# Minibinder swaps against a Bacillota thioredoxin

A leucine on a helix near the C-terminus of the target, a thioredoxin from Bacillota, touches five side chains of the starting 77-residue minibinder. Beside it lie a tyrosine, a phenylalanine and an arginine, and the site continues onto a nearby strand.

Target sequence: MEQVNSIPEMNAFRKNNEMLLVYFGNNTCSVCRAIMPKINSIIASYPFIKAVKIDAQKSTELSASYGVFTVPVVMLFIKGKETIREAGIISLISLEEKISRYYSLFYEGN

Starting binder sequence: MSRELERARQRLVDLAAEKDPELGRLFAFLLDDIAGAPPEDQDFLAELARIMVRRNGLSEAAAEARERFAEELRRER

Modelled complex:
Amino acid sequence: MEQVNSIPEMNAFRKNNEMLLVYFGNNTCSVCRAIMPKINSIIASYPFIKAVKIDAQKSTELSASYGVFTVPVVMLFIKGKETIREAGIISLISLEEKISRYYSLFYEGN
Amino acid sequence: MSRELERARQRLVDLAAEKDPELGRLFAFLLDDIAGAPPEDQDFLAELARIMVRRNGLSEAAAEARERFAEELRRER
């Protein structure tokens, strides 16, 4: 999962990807270390979703510009617009259900 | 949700389900998500619904039902 460190990089990813998953976390968060491999496993089933990560401890201004003040947070952008935001105690089952529904509607039958 | 908005929602769901029952469930989820979204996001999400109707090869009747849903959604704001 590619790391994004600045607002301009983030703007470019949002512009250039139809579906973009953004993971906010850091290395000192044990919940983040536990959830990150599971998020990677989820996105492996969705080849048209680009996934990036933001280290919220290192990139505080970037994270704050998205309203992220605590981690972990997962967002999905569709055509550059935030469509999913999961924060706090993240249900991976619920997250994948929402991702699957948008993905199927957007790419199924093409 | 007003009666007109619900009728438009259900018509699109029914038409999607005629093609594929799973597609009907997916559109039901999508249209509910749109109706519950903040007003400033609804036009964008309704445009996504238009794209998804086209990408899933749904009928002209489904495209009209989506257009009616978007119209009724704007009336409720």
């Amino acid at each position: 999962m590619e790391q994004v460190n600045s607002i301009p990089e983030m703007n470019a990813f949002r512009k250039n990807n139809e579906m973009l998953l953004v993971y906010f976390g850091n290395n000192t968060c044990s919940v983040c270390r536990a959830i990150m491999p599971k998020i990677n496993s989820i996105i492996a089933s969705y080849p048209f979703i680009k996934a990036v990560k933001i280290d919220a401890q290192k990139s505080t201004e970037l994270s704050a510009s998205y309203g992220v003040f605590t981690v972990p947070v997962v967002m999905l952008f569709i055509k550059g617009k935030e469509t999913i935001r999961e924060a706090g105690i993240i249900s991976l089952i619920s997250l994948e259900e929402k991702i699957s529904r948008y993905y199927s509607l957007f790419y199924e039958g093409n | 949700m007003s009666r007109e908005l619900e009728r438009a929602r259900q018509r699109l769901v029914d038409l999607a389900a005629e093609k594929d029952p799973e597609l009907g469930r997916l559109f039901a989820f999508l249209l509910d998500d749109i109706a519950g979204a903040p007003p400033e996001d609804q036009d964008f999400l309704a445009e996504l619904a238009r794209i998804m109707v086209r990408r899933n090869g749904l009928s002209e009747a489904a495209a009209e039902a989506r257009e009616r849903f978007a119209e009724e959604l704007r009336r409720e704001r």

The binder's second helix lies against target residues Arg101, Tyr102, Ser104 and Leu105, the leucine just described. Its third helix reaches across Leu105 and Phe106 to Ile78, Lys79 and Lys81, and also meets Glu18.

Structures and outcomes here are computed rather than measured, with each change in binding reflecting how a prediction model rates the variant's interface. Each round makes one swap in the working design, the best binder so far, and is compared with it.

## Round 1: Leu45Ala

Leu45Ala, in the binder's third helix, is predicted to be deleterious. The leucine only grazes target Thr83, yet with alanine the model cannot place the binder reliably. So small a contact hardly explains the result, though the leucine's bulk may support neighboring binder side chains. The working design keeps Leu45.

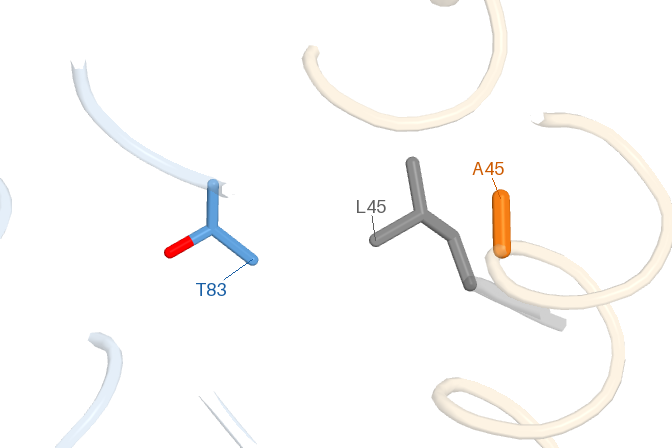
Leu45Ala near target Thr83, with the old side chain in gray, the new one in orange and the target's residues in blue. Here and below, any dashes link polar atoms that lie close in one sampled model; the text follows the consensus of the predictions, so the two can differ.

## Round 2: Leu48Ala

Predicted affinity falls with Leu48Ala, one turn further along the same helix. The leucine rests against Ile78 on a target strand, pairing two nonpolar side chains, and the alanine variant has no dependable bound structure. A methyl group is probably too short to reach Ile78, so Leu48 stays.

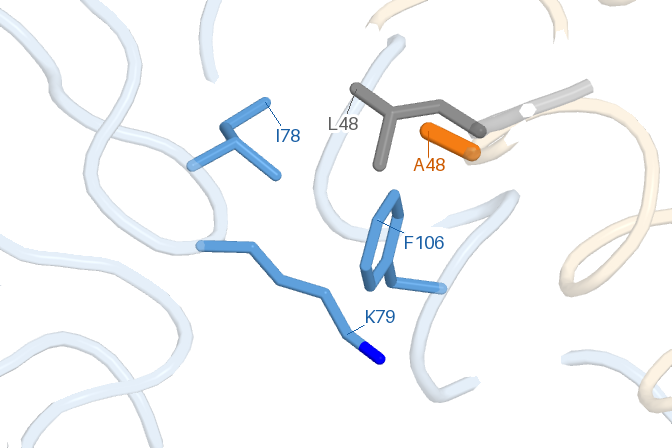
Leu48Ala, with target Ile78, Lys79 and Phe106.

## Round 3: Phe44Met

Phe44Met, near the start of the third helix, is predicted to be neutral. Phenylalanine lies against target Lys81, and methionine does the same. Lysine has a long hydrocarbon stem beneath its charged tip, which either side chain can plausibly cover. With nothing gained, the working design keeps Phe44.

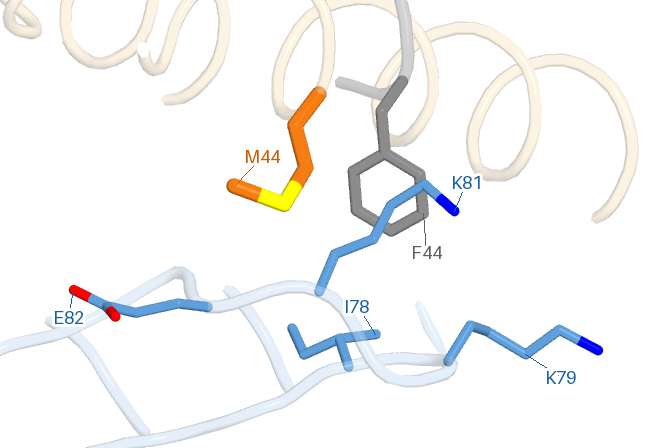
Phe44Met, with target Ile78, Lys79, Lys81 and Glu82.

## Round 4: Asn56Val

Asn56Val is computed to be unfavorable. From the far end of the third helix's contact face, the asparagine hydrogen-bonds to the backbone of target Leu105. The valine variant's placement is uncertain. Valine has no polar group to offer that backbone, and its branched shape suits helices poorly, so either property could contribute. Asn56 is retained.

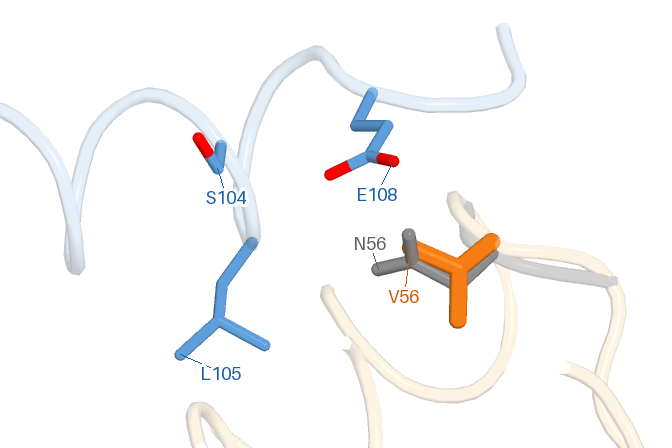
Asn56Val, with the variant laid onto the earlier design's pose, beside target Ser104, Leu105 and Glu108.

## Round 5: Leu26Asp

Leu26Asp, in the binder's second helix, leaves predicted affinity about where it was. Leucine contacts target Arg101, Ser104 and Leu105, whereas the shorter aspartate touches only Leu105. The lost packing has little apparent cost. A negative charge near Arg101 might compensate, but no salt bridge appears in the model. The working design keeps Leu26.

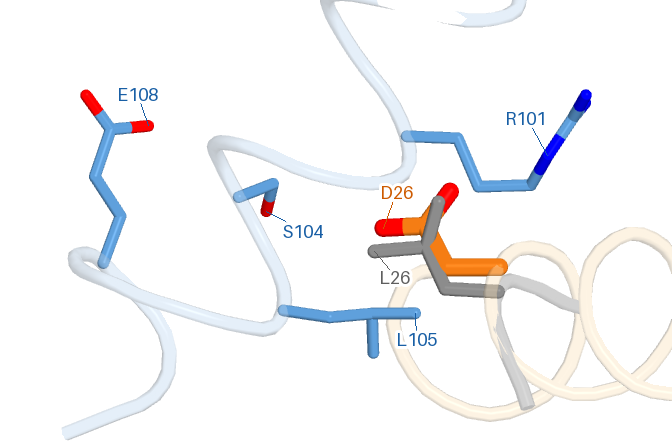
Leu26Asp, with target Arg101, Ser104, Leu105 and Glu108.

## Round 6: Leu26Ile

At the same position, Leu26Ile is predicted to be deleterious. Leucine's contacts with target Arg101, Ser104 and Leu105 give way to a complex that the model cannot settle. Since isoleucine fares worse than aspartate, hydrophobicity alone cannot be the requirement. Shape may matter more: leucine and aspartate both branch at the second side-chain carbon, while isoleucine branches right next to the backbone. Leu26 stays.

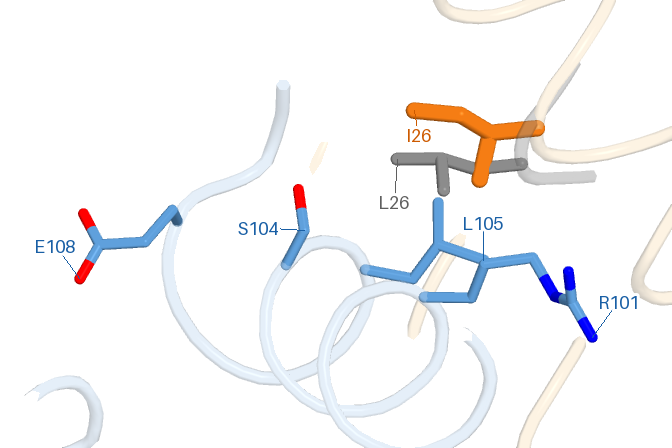
Leu26Ile, with target Arg101, Ser104, Leu105 and Glu108.

## Round 7: Arg55His

With Arg55His, in the third helix, predicted affinity falls. The arginine forms a salt bridge with target Glu18, hydrogen-bonds to the backbone of target Phe106 and leans against that same residue. The variant yields no trustworthy binding arrangement. Histidine is shorter and mostly uncharged at neutral pH, so it is unlikely to fill all of these roles. Arg55 is kept.

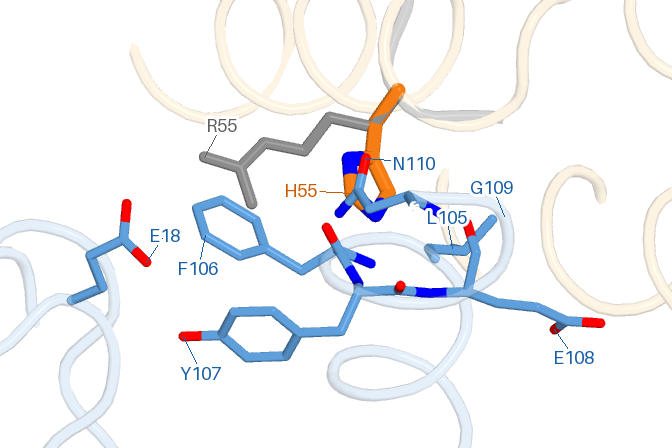
Arg55His, with the variant laid onto the earlier design's pose, beside target Glu18 and the stretch from Leu105 to Asn110.

## Round 8: Leu26Arg

Leu26Arg, back on the second helix, is computed to be unfavorable. Where leucine sits against target Arg101, Ser104 and Leu105, arginine leaves the binder's position in doubt. It is much longer than either leucine or aspartate, and it would bring a positive charge close to Arg101. Crowding and repulsion are both plausible causes. Leu26 remains.

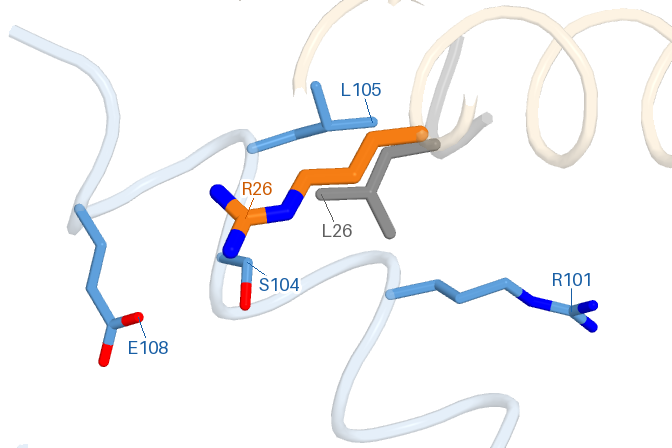
Leu26Arg, with target Arg101, Ser104, Leu105 and Glu108.

## Round 9: Leu45Phe

The third-helix swap Leu45Phe is predicted to be neutral. The ring turns leucine's glancing touch on target Thr83 into fuller packing, and binder Lys19 gains a hydrogen bond to the backbone of target Asn110. These additions bring no clear computed benefit. Taken with the alanine result, this suggests that position 45 needs some bulk and that leucine supplies enough. The working design is unchanged.

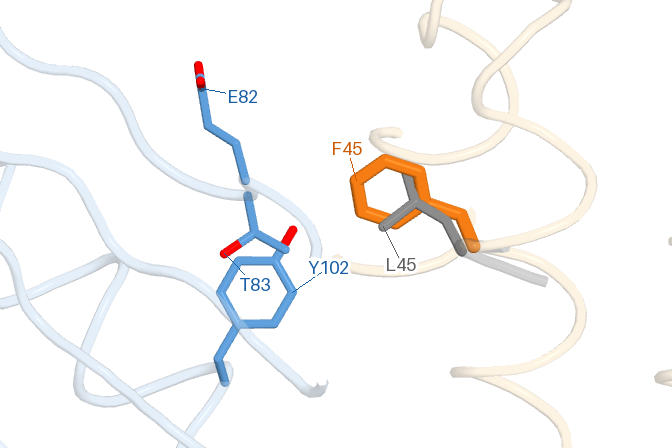
Leu45Phe, with target Glu82, Thr83 and Tyr102.

## Round 10: Phe27Val

Predicted affinity drops with Phe27Val, in the second helix. The phenylalanine ring covers part of target Leu105, and with valine no reliable complex emerges. Valine is also nonpolar, but it probably lacks the reach and surface area to take over this contact. Phe27 stays.

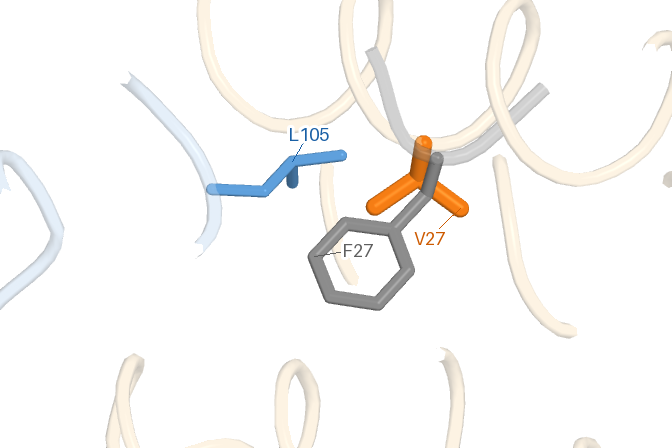
Phe27Val, with target Leu105.

## Round 11: Phe44Trp

Phe44Trp, in the third helix, is predicted to be strongly beneficial. Phenylalanine touches only target Lys81. Tryptophan keeps that contact, extends to Ile78 and forms a hydrogen bond with Thr83, while binder Leu48 gains packing against target Tyr102.

The indole ring offers both a broad nonpolar face and an NH donor, a combination that phenylalanine and methionine lack. That likely suits a patch where an isoleucine and a lysine stem lie beside a threonine. Trp44 enters the working design.

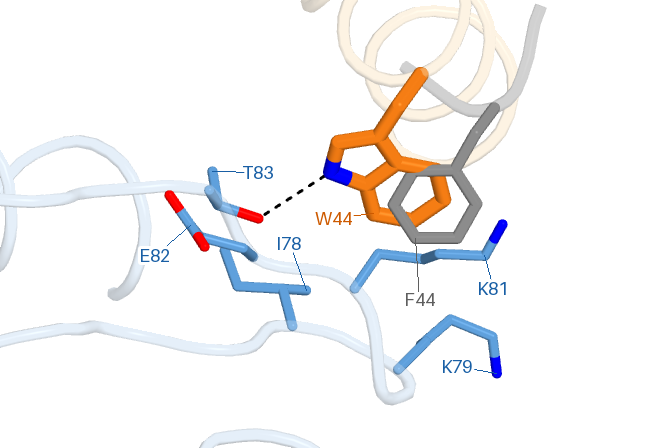
Phe44Trp, with target Ile78, Lys79, Lys81, Glu82 and Thr83.

## Round 12: Trp44Leu

Predicted affinity falls sharply with Trp44Leu. Tryptophan spans target Ile78 and Lys81 and hydrogen-bonds to Thr83, whereas the leucine variant cannot be positioned with confidence. Leucine is smaller and its side chain forms no hydrogen bonds, so nonpolar character alone appears unable to replace the indole. Trp44 stays.

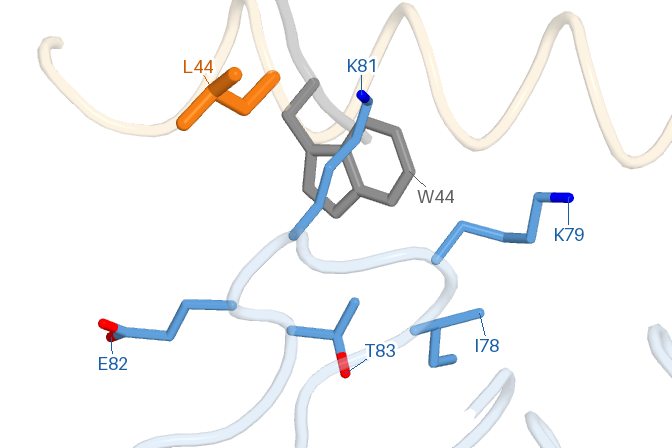
Trp44Leu, with target Ile78, Lys79, Lys81, Glu82 and Thr83.

## Round 13: Leu23Tyr

Leu23Tyr, early in the second helix, is computed to be unfavorable. The leucine has no consistent contact with the target. Tyrosine reaches the target's C-terminal tail, touching Gly109 and hydrogen-bonding to the backbone of Asn110, and binder Leu48 picks up target Phe106.

These added contacts do not account for the decline. Chain ends are often mobile, so contacts there may be worth little. The working design keeps Leu23.

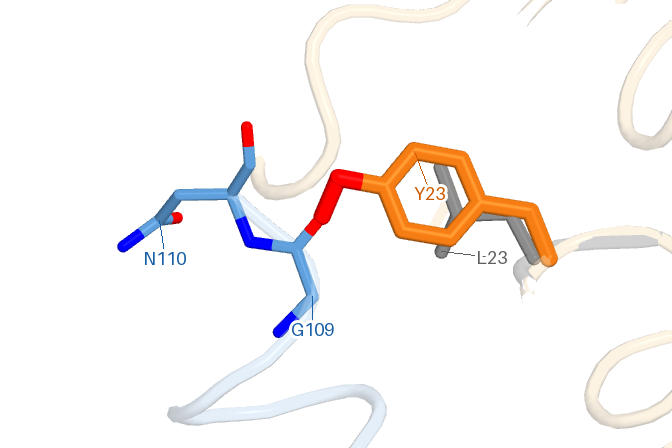
Leu23Tyr, with target Gly109 and Asn110.

## Round 14: Phe29Ser

Phe29Ser, in the second helix, is predicted to be beneficial. In the working design, the ring lies against target Lys98 and Arg101. Serine gives up Lys98 but still touches Arg101, and now hydrogen-bonds to it.

The surroundings shift too. Binder Asp33 trades its hydrogen bond with target Tyr102 for a salt bridge with Arg101. Binder Ile51 gains contact with target Phe106 and binder Met52 with Tyr102, while binder Leu26 loses target Ser104. A small polar residue seems to suit this charged edge, perhaps by giving Arg101 room to pair with Asp33. Ser29 joins Trp44 in the working design.

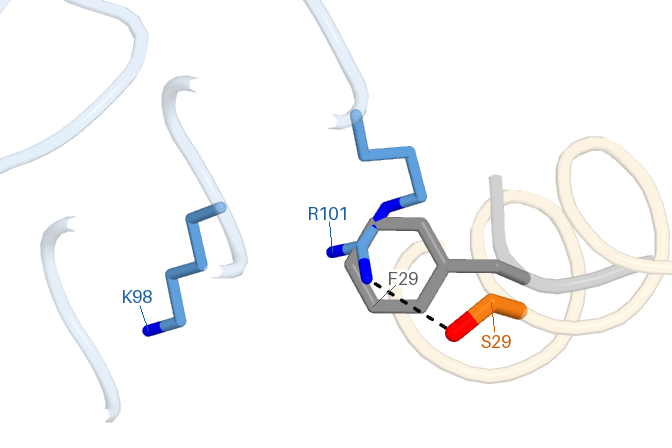
Phe29Ser, with target Lys98 and Arg101.

## Round 15: Leu26Tyr

Leu26Tyr is computed to be highly unfavorable. The second-helix leucine now contacts target Arg101 and Leu105, and replacing it with tyrosine leaves no credible bound structure. The ring may simply be too large. A tight space would fit all the results here, with leucine and aspartate accepted but the bigger arginine and tyrosine and the differently branched isoleucine disfavored. Leu26 is retained.

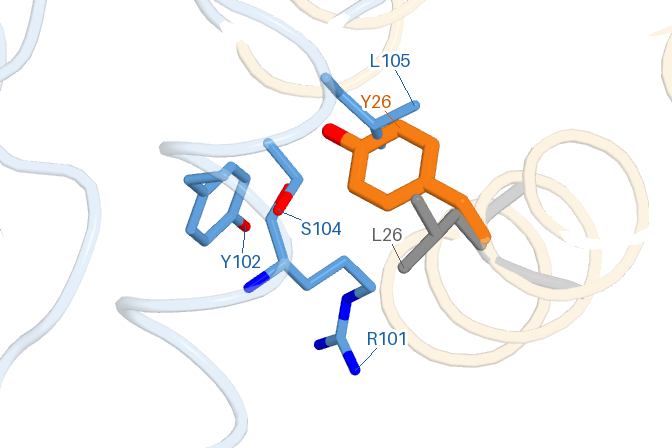
Leu26Tyr, with the variant laid onto the earlier design's pose, beside target Arg101, Tyr102, Ser104 and Leu105.

## Round 16: Met52Gln

Met52Gln, in the third helix, brings a large fall in predicted affinity. Methionine nestles among target Tyr102, Leu105 and Phe106, the nonpolar center of the site. With glutamine, the model is unsure where the binder belongs. The two side chains are similar in length, which points to polarity as the problem: an amide buried here would shed water and probably find few partners in return. Met52 stays.

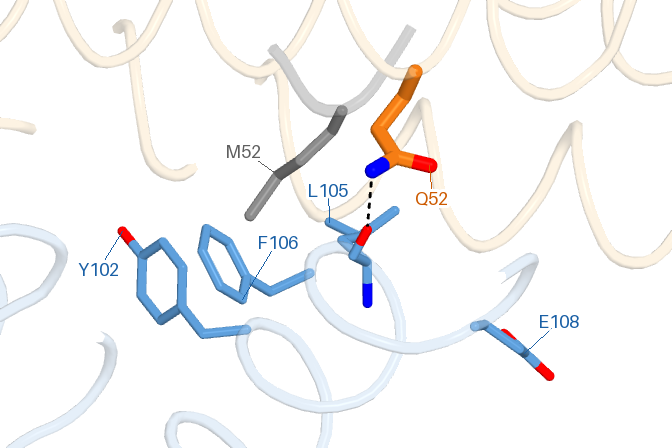
Met52Gln, with target Tyr102, Leu105, Phe106 and Glu108.

## Round 17: Trp44Gln

Trp44Gln is predicted to be strongly deleterious. Tryptophan's packing on target Ile78 and Lys81 and its hydrogen bond to Thr83 give way to an uncertain complex. Glutamine can donate a hydrogen bond, but it has no broad nonpolar face. Alongside the leucine, methionine and phenylalanine results, this suggests that the advantage comes from having size and a donor in one side chain. Trp44 is kept.

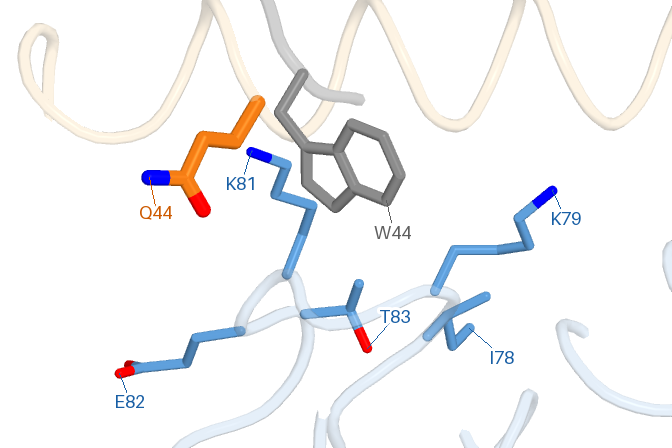
Trp44Gln, with target Ile78, Lys79, Lys81, Glu82 and Thr83.

## Round 18: Leu30Tyr

Predicted affinity holds steady with Leu30Tyr, in the second helix. Both side chains rest on target Tyr102 and Leu105. Binder Asp33 regains its hydrogen bond to Tyr102, while binder Leu48 and Met52 lose their contacts with that residue. The ring evidently fits, and the gains and losses may roughly cancel. The working design keeps Leu30.

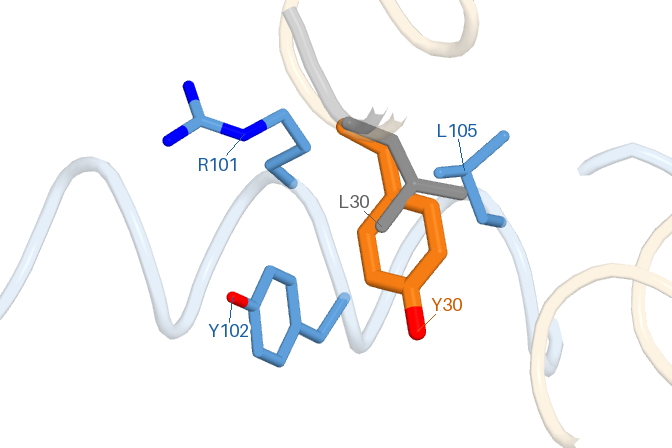
Leu30Tyr, with target Arg101, Tyr102 and Leu105.

## Round 19: Phe27Trp

Predicted affinity rises with Phe27Trp, also in the second helix. Tryptophan lies against target Leu105, just as phenylalanine does. Elsewhere, binder Ile51 loses contact with target Phe106, and binder Arg55 is no longer close to the like charge of target Lys79.

The larger ring may cover Leu105 more fully, which would agree with valine's poor showing here. Eased charge repulsion could also help, and the contacts do not distinguish the two explanations. Trp27 is carried forward.

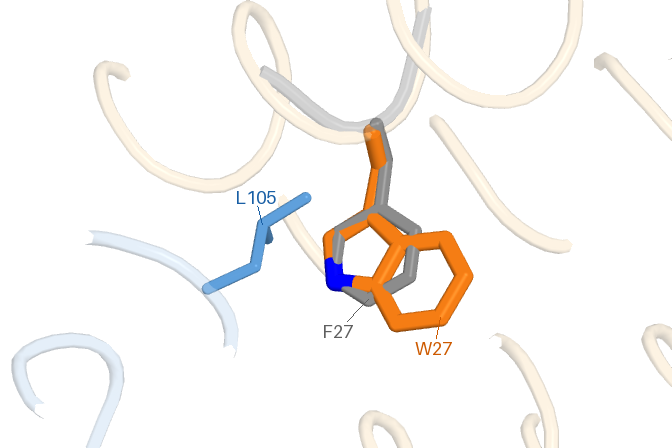
Phe27Trp, with target Leu105.

## The resulting design: Phe27Trp/Phe29Ser/Phe44Trp

The best design overall is Phe27Trp/Phe29Ser/Phe44Trp. It is predicted to bind far better than the starting binder, and its interface is modelled with confidence.

Final binder sequence: MSRELERARQRLVDLAAEKDPELGRLWASLLDDIAGAPPEDQDWLAELARIMVRRNGLSEAAAEARERFAEELRRER

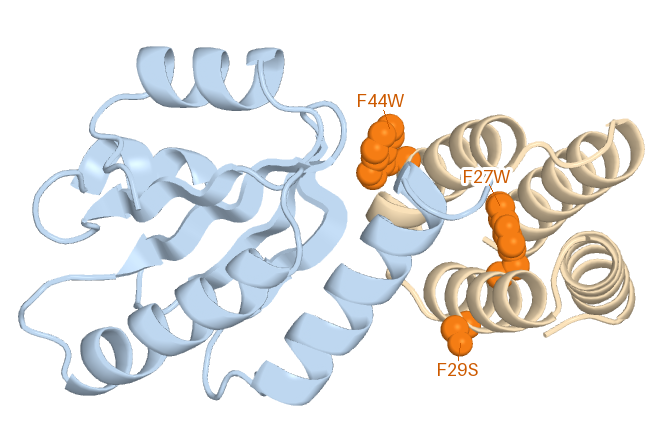
The whole final complex, with the target in pale blue, the binder in pale orange and the side chains that differ from the start as orange spheres.

## What this target wants from a binder

The predictions favor nonpolar coverage of target Tyr102, Leu105 and Phe106. Binder Met52 touches all three, and Leu48 links the two aromatic residues to target Ile78. Position 27 does best with a large aromatic side chain over Leu105, while position 30 accepts leucine or tyrosine. Position 26 appears to need a compact side chain that branches away from the backbone, such as leucine or aspartate.

On the target's strand, the largest predicted gain comes from binder Trp44, which covers Ile78 and Lys81 while hydrogen-bonding to Thr83. Its neighbor at position 45 seems to need at least the bulk of leucine.

Around the rim, the predictions favor polar side chains with specific partners. Binder Arg55 pairs with target Glu18 and the Phe106 backbone, and binder Asn56 with the Leu105 backbone. Beside target Arg101, a small serine at position 29 is preferred to phenylalanine. Its hydrogen bond is absent from the final model, but the salt bridge from binder Asp33 to Arg101 persists.

The predictions argue against shrinking binder positions 27, 45 or 48, replacing Trp44 with leucine or glutamine, or putting an amide at 52. They also disfavor isoleucine, arginine or tyrosine at 26, histidine at 55 and valine at 56. Extra contacts alone are a poor guide: both swaps that add a hydrogen bond to the target's C-terminal Asn110 bring no computed gain.